Student: What surface does this minibinder cover on its target, an anti-anti-sigma regulatory factor from Pseudomonadota?

Target: MSSVIVDEQGSEVIISINGRFDFNILQEFRDAYSSLESSSKAFVVDLGKTEYIDSSALGMLLNMKNHLGSDDQGIEIRNCQPNLKKIFSIAHFDKKFLFK

Starting binder: SNMLSEEELKKLSREELELELDMAIAWAGLELAKAGDEKVIEAFKEGLRAAEKGNYEELKEKAREVAKKSKGRAKEVMEYIVAILEALEEVEAQ

Folding the sequences together gives this model.
């Protein structure tokens, strides 16, 4: 079972993905960054409890970036596990997202 | 998979093709990581570094090299990257 948890802390919105980051959570993920007054927020995608990603997850991250614009605040990907970091490195995501 | 045909790629704008390329590269990262062949991964990364410097011909050459050394989904994704790059070249030629 996968889940999307959204936590708003001041000007930061933290989107935590538990379990599988795949097409099944597309709507929840899209709603997390597009359904509220999100234009002035800094977004964090927390993958600390993310066990699996697929090509749809990578596309969802790129679509999020496209939706929010590439400008000042960038999207932070946080707590990514080592096996996922390898995927992101080969995918050239370290040039598109801030990894912490 | 959501691979577009050559005819569908020809209908995309430059910006749409660039997004499609980014998505294909991301997909390639997943497939190459699964395969675990470090020589193939490095060859692909060399192509990506060349593209950062504007040398998309080298990326295309590296994608073809990786495709020859790959099987299944990884091979298909590399061939798709080549197709996208060829479509981008057509847009630039017009």
């Amino acid at each position: 079972m996968s889940s999307v948890i959204v936590d708003e802390q001041g000007s930061e919105v933290i989107i935590s993905i538990n379990g599988r980051f795949d097409f099944n959570i597309l709507q929840e993920f899209r709603d997390a960054y597009s359904s509220l007054e999100s234009s002035s927020k800094a977004f964090v995608v927390d993958l600390g409890k993310t066990e699996y990603i697929d090509s749809s997850a990578l596309g969802m991250l790129l679509n999020m970036k496209n939706h929010l614009g590439s400008d000042d605040q960038g999207i932070e990907i946080r707590n990514c596990q080592p096996n996922l970091k390898k995927i992101f490195s080969i995918a050239h995501f370290d040039k598109k997202f801030l990894f912490k | 998979s959501n691979m577009l045909s050559e005819e569908e790629l020809k209908k995309l704008s430059r910006e749409e093709l660039e997004l499609e390329l980014d998505m294909a590269i991301a997909w390639a990262g997943l497939e190459l990581a699964k395969a675990g062949d470090e020589k193939v991964i490095e060859a692909f990364k060399e192509g990506l570094r060349a593209a950062e410097k504007g040398n998309y011909e080298e990326l295309k050459e590296k994608a073809r090299e990786v495709a020859k050394k790959s099987k299944g989904r990884a091979k298909e994704v590399m061939e798709y990257i080549v197709a996208i790059l060829e479509a981008l070249e057509e847009v630039e030629a017009q």

Tutor: A largely helical patch, where the target's hydrophobic Leu58, Leu62, Ile87, Ile90 and Phe93 lie among polar residues such as Lys86, His92 and Lys96. Binder helices 2 and 3 cover it. All structures and outcomes here are computed, not measured. Each step mutates the reference, the best binder so far.

Student: Do Ala26 to Ser and Leu48 to Pro make a weaker or stronger partner?

Tutor: Far weaker, the prediction says, with no reliable pose. Ala26 sits against target Leu58 and Phe93, and Leu48 against target His92. Serine brings a hydroxyl to a greasy spot and proline can disrupt helix 3, so either may be responsible.

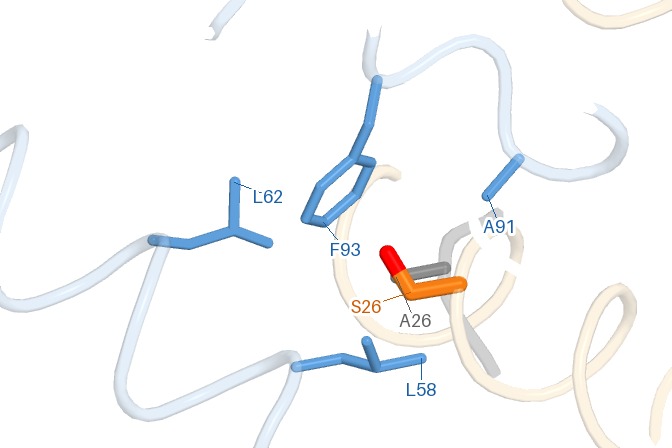
Ala26 to Ser by target Leu58 and Phe93, with the old side chain gray, the new one orange and target residues blue. Dashes in these pictures mark polar contacts in a single prediction; some don't hold up in repeat predictions, and the text doesn't count them.

Student: Do Ala33 to Trp and Leu48 to Ile reduce affinity?

Tutor: Yes, predicted affinity falls. Ala33 touches target Ile87, tryptophan adds Lys86 and Ile90, and Ile48 keeps His92. But binder Ile25 and Leu32 lose target Ala91 and Ile90, so the bulky ring may displace helix 2.

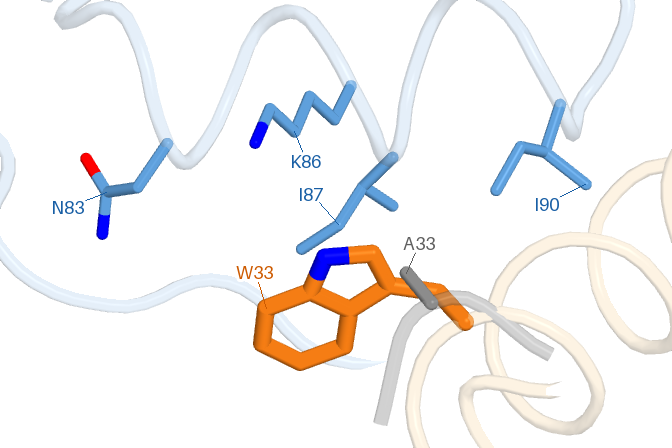
Ala33 to Trp near target Lys86, Ile87 and Ile90.

Student: Would Leu19 to Phe with Leu48 to Met be a gain or a loss?

Tutor: A large predicted gain, and this becomes the reference. Leu19, on helix 2, only grazes target Asn63, whereas phenylalanine rests against Leu62, Asn63 and Asn66. Met48 retains target His92. The ring's wider coverage is a plausible cause, though the mutations come together.

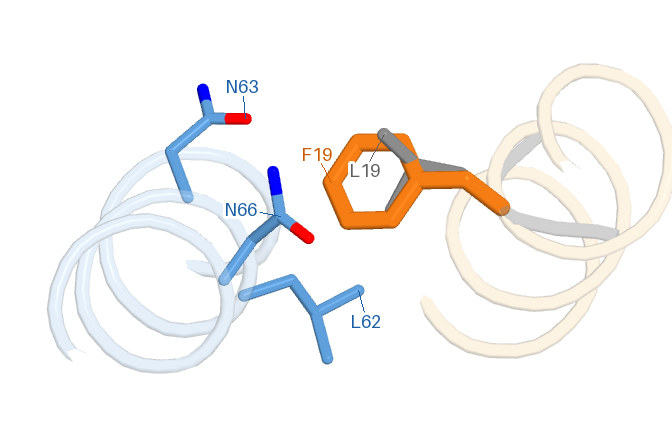
Leu19 to Phe beside target Leu62, Asn63 and Asn66.

Student: Do Ser1 to Glu and Ile41 to Thr make a better or worse binder?

Tutor: A worse one, as modelled. Ser1, in a loop, hydrogen-bonds to target Ser55, which glutamate hardly reaches. Thr41 on helix 3 still meets target Ile90, but offers less hydrophobic surface than isoleucine. Either could matter.

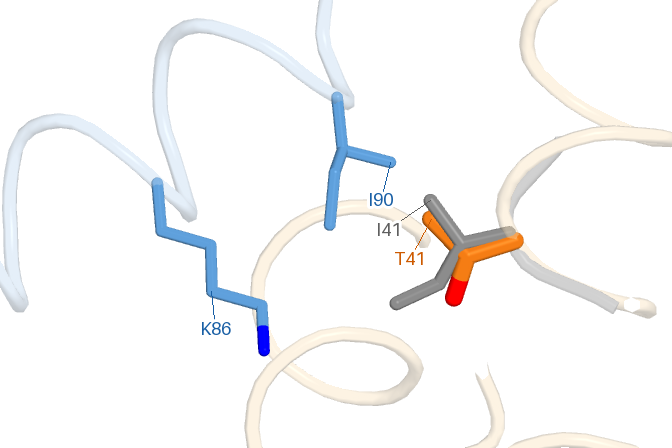
Ile41 to Thr near target Lys86 and Ile90.

Student: With Glu38 to Asp and Glu52 to Gln, would the binder hold more firmly?

Tutor: No, much less firmly, by prediction. Glu38 forms a salt bridge with target Lys86, which aspartate loses, perhaps because it is one carbon shorter. Gln52 stays against target Lys95 but lacks glutamate's complementary charge.

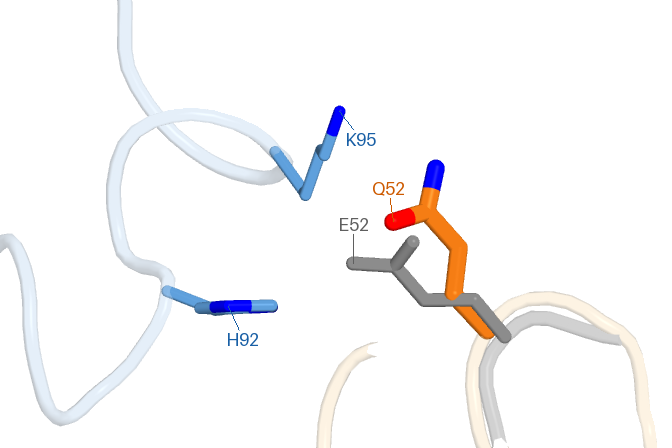
Glu52 to Gln beside target His92 and Lys95.

Student: Is the variant with Leu32 to Tyr and Lys45 to Tyr weaker or stronger?

Tutor: Much weaker, it appears, and the model cannot place it with confidence. Leu32 and Lys45 both lie against target Ile90, and Lys45 hydrogen-bonds to target Ser89. Two rigid rings may crowd that area.

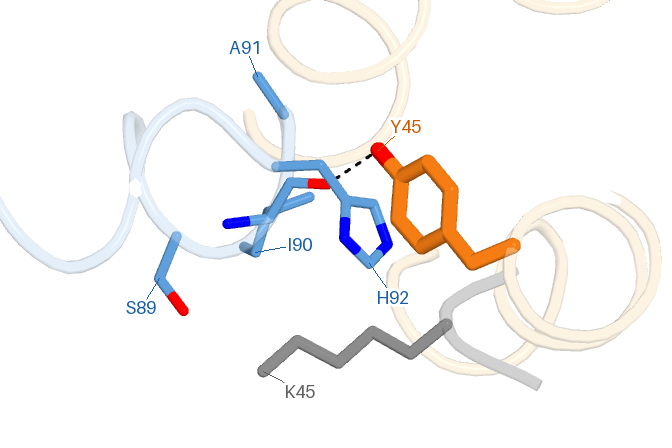
Lys45 to Tyr near target Ser89 and Ile90.

Student: Do Met23 to Tyr and Phe44 to Leu lower affinity?

Tutor: Yes, computed affinity drops sharply. Met23 covers target Gly59 and Leu62, while tyrosine trades Leu62 for Ser55. Leu44 only brushes the target Ile90 that phenylalanine presses against. Binder Ala33 gains target Lys86, but Leu32 loses Ile90 and Lys45 its hydrogen bond, suggesting a shifted fit.

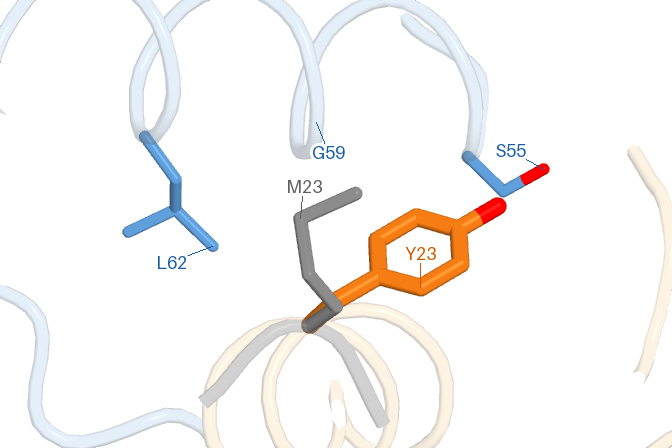
Met23 to Tyr by target Ser55, Gly59 and Leu62.

Student: Are Phe19 to Glu and Ala33 to Gln a gain or a loss?

Tutor: A large predicted loss, without a trustworthy pose. Glutamate replaces the ring over target Leu62 with a charge, and glutamine puts a longer, polar group where alanine meets target Ile87. Both seem ill suited to hydrophobic neighbors.

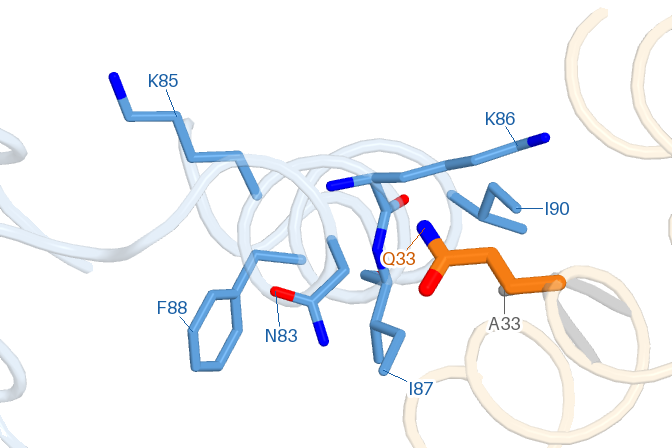
Ala33 to Gln, laid onto the reference pose, near target Lys86, Ile87 and Ile90.

Student: Is the binder better or worse with Met48 to Leu and Met78 to Ile?

Tutor: Better, in the prediction, so this is the new reference. Position 48 regains its original leucine and still meets target His92. Position 78, on helix 5, has no lasting target contact either way, and binder Ile25 loses target Ala91. The contacts don't explain the gain.

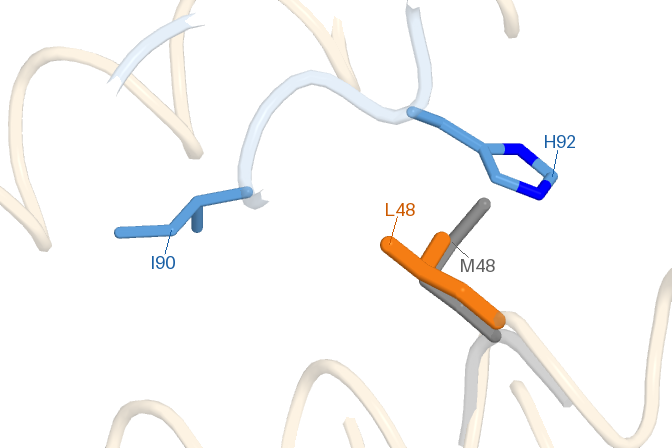
Met48 to Leu near target Ile90 and His92.

Student: Would Met23 to Glu and Ala26 to Val tighten the grip?

Tutor: No, the modelled grip is far looser, with no dependable pose. Glutamate puts a charge where methionine covers target Gly59 and Leu62. Branched valine may be too wide for alanine's place against target Leu58 and Phe93.

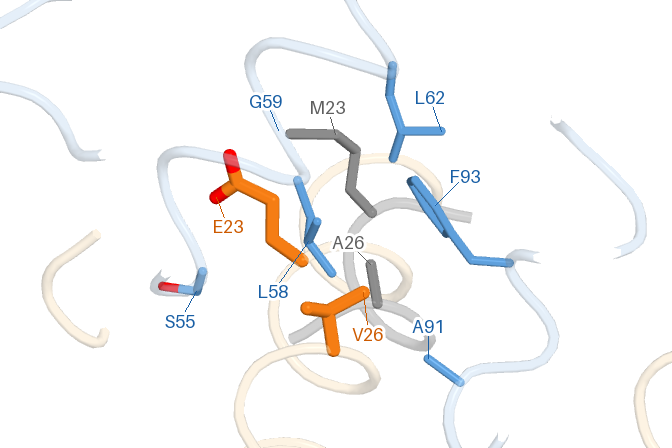
Ala26 to Val and Met23 to Glu by target Leu58, Gly59, Leu62 and Phe93.

Student: Do Lys45 to Arg and Glu52 to Gln give a weaker or stronger partner?

Tutor: Far weaker, by prediction, and its placement is uncertain. In this reference, Glu52 hydrogen-bonds to target His92 and forms a salt bridge with Lys95, which neutral glutamine cannot do. Arginine keeps lysine's charge, but its broader tip may fit poorly by target Ser89 and Ile90.

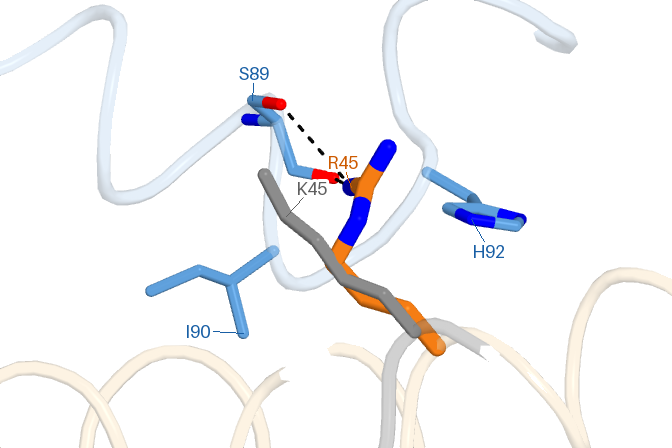
Lys45 to Arg beside target Ser89, Ile90 and His92.

Student: Do Glu38 to Gln and Leu48 to Tyr cost affinity?

Tutor: Yes, predicted affinity falls steeply. Gln38 has glutamate's length without its charge, and the bridge to target Lys86 disappears. Tyr48 keeps target His92, but binder Leu32, Lys45 and Glu52 lose packing against Ile90, Ser89 and His92 respectively, perhaps through crowding.

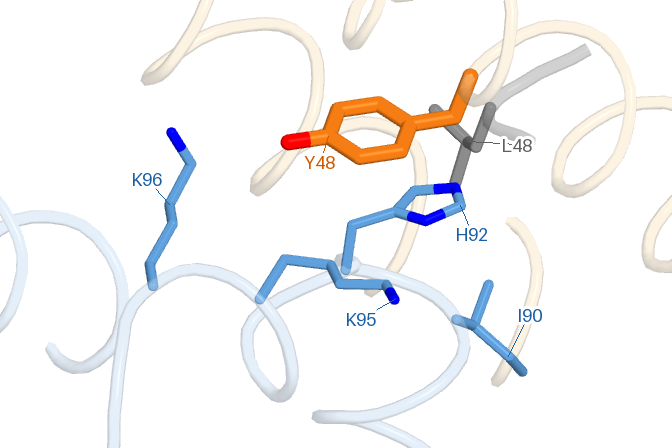
Leu48 to Tyr near target His92 and Lys95.

Student: Would Glu38 to Arg with Glu52 to Lys be a gain or a loss?

Tutor: A heavy computed loss, with no convincing pose. The glutamates pair with target Lys86 and Lys95, so reversing both charges probably turns attraction into repulsion.

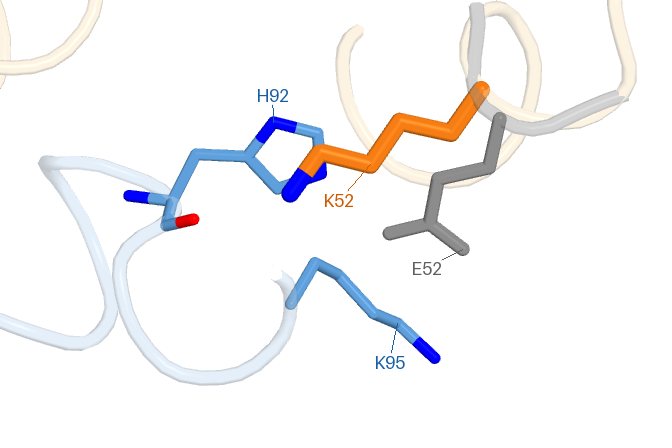
Glu52 to Lys, laid onto the reference pose, beside target His92 and Lys95.

Student: Do Asp22 to Phe and Ala26 to Thr make it better or worse?

Tutor: Much worse, the model suggests, and no pose is secure. Phenylalanine cannot replace the salt bridge from Asp22 to target Lys96. Threonine brings both a branch and a hydroxyl to alanine's spot by target Leu58 and Phe93.

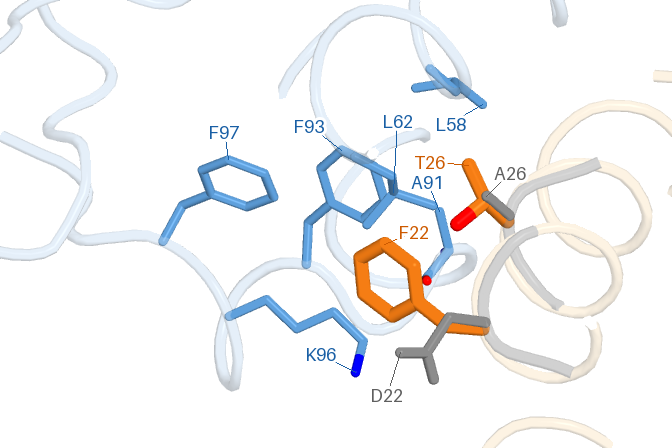
Ala26 to Thr and Asp22 to Phe, laid onto the reference pose, by target Leu58, Phe93 and Lys96.

Student: With Ala26 to Val and Leu48 to Met, would it hold more firmly?

Tutor: No, it is expected to hold far less firmly, again without a reliable pose. Methionine sits against target His92 in an earlier reference, so suspicion falls mainly on valine crowding target Leu58 and Phe93, though it is never tried alone.

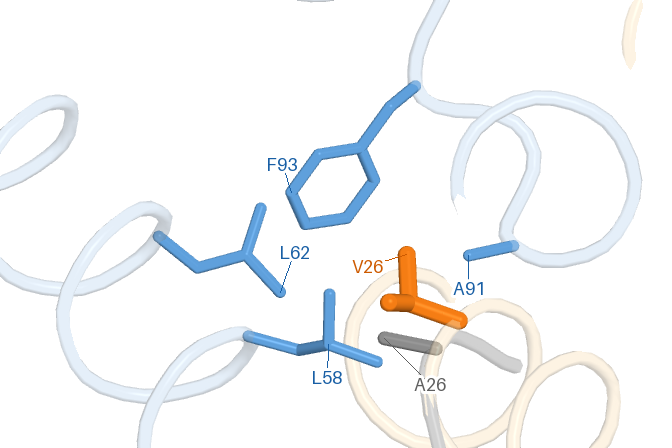
Ala26 to Val, laid onto the reference pose, near target Leu58 and Phe93.

Student: Is the variant with Asp22 to Ala and Ala26 to Gly weaker or stronger?

Tutor: Far weaker, as computed. Ala22 loses the bridge to target Lys96, and Gly26 scarcely touches target Leu58 and Phe93. Binder Ile25 and Leu48 pick up target Ala91, while Lys45 loses packing against Ser89. Glycine may leave a gap and loosen the helix.

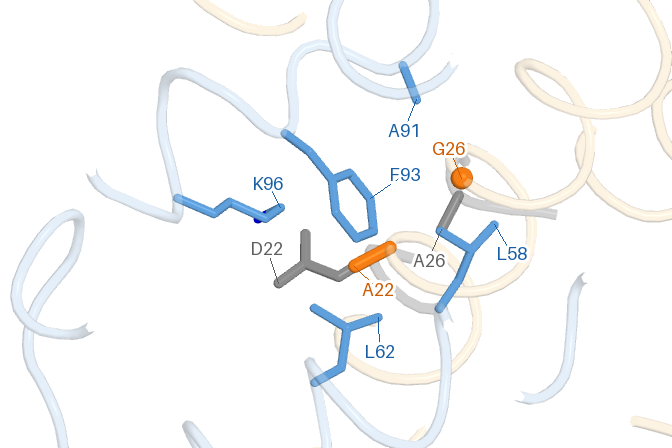
Ala26 to Gly and Asp22 to Ala by target Leu58, Phe93 and Lys96.

Student: Do Phe19 to Glu and Val82 to Glu reduce affinity?

Tutor: Yes, predicted affinity drops greatly. Glu19 gives up target Leu62 and Asn63 and only skims Asn66, which fits the ring being useful. Position 82 makes no steady target contact in either form, but a charge there could unsettle helix 5.

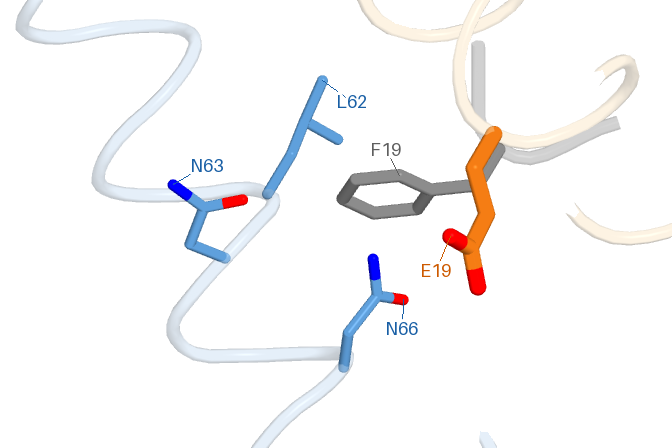
Phe19 to Glu near target Leu62, Asn63 and Asn66.

Student: Are Gly29 to Met and Ala33 to Leu a gain or a loss?

Tutor: A large predicted loss, with the pose left in doubt. Gly29 lightly touches target Ile90 and Ala91, and Ala33 meets Ile87. Helix 2 probably runs too close there for larger side chains, even hydrophobic ones.

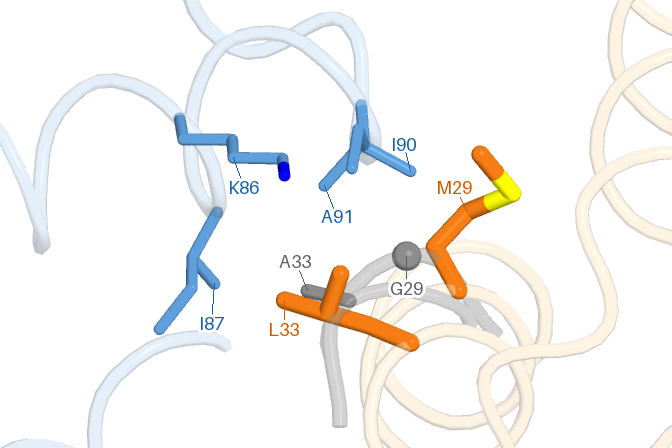
Ala33 to Leu and Gly29 to Met by target Ile87, Ile90 and Ala91.

Student: Which design comes out best?

Tutor: The one carrying Leu19 to Phe and Met78 to Ile, with leucine restored at 48. It is predicted to bind far better than the start, with a confidently modelled interface.

Final binder: SNMLSEEELKKLSREELEFELDMAIAWAGLELAKAGDEKVIEAFKEGLRAAEKGNYEELKEKAREVAKKSKGRAKEVIEYIVAILEALEEVEAQ

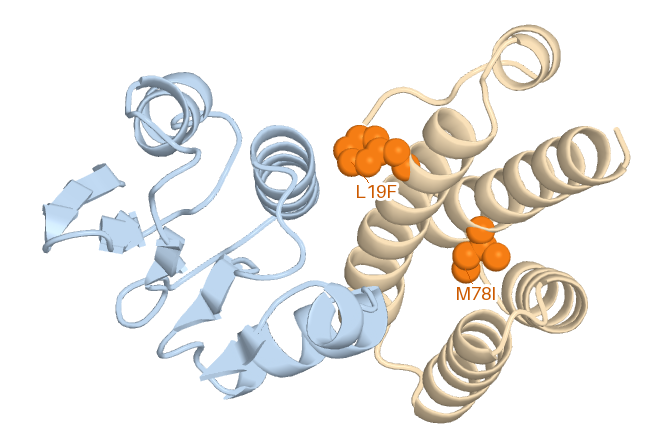
The final complex, with the target pale blue, the binder pale orange and side chains that differ from the start as orange spheres.

Student: What does this target want from a binder?

Tutor: The mutations come in pairs, so individual roles are inferred. On helix 2, the predictions favor an aromatic ring at 19 over target Leu62, Asn63 and Asn66, methionine at 23, and small residues at close approaches: Ala26, Gly29 and Ala33. Binder Trp27 and Leu30 also cover target Ser55, though neither is varied.

They favor hydrophobic Leu32, Ile41 and Phe44 around target Ile90, Lys45 at target Ser89, and leucine, or possibly methionine, at 48 against target His92. Binder Asp22, Glu38 and Glu52 supply negative charges for target Lys96, Lys86 and Lys95 respectively.

They disfavor removing or reversing those charges, shortening Glu38, putting charge at 19 or 23, enlarging the small residues, trimming Ala26 to glycine, and placing proline in helix 3.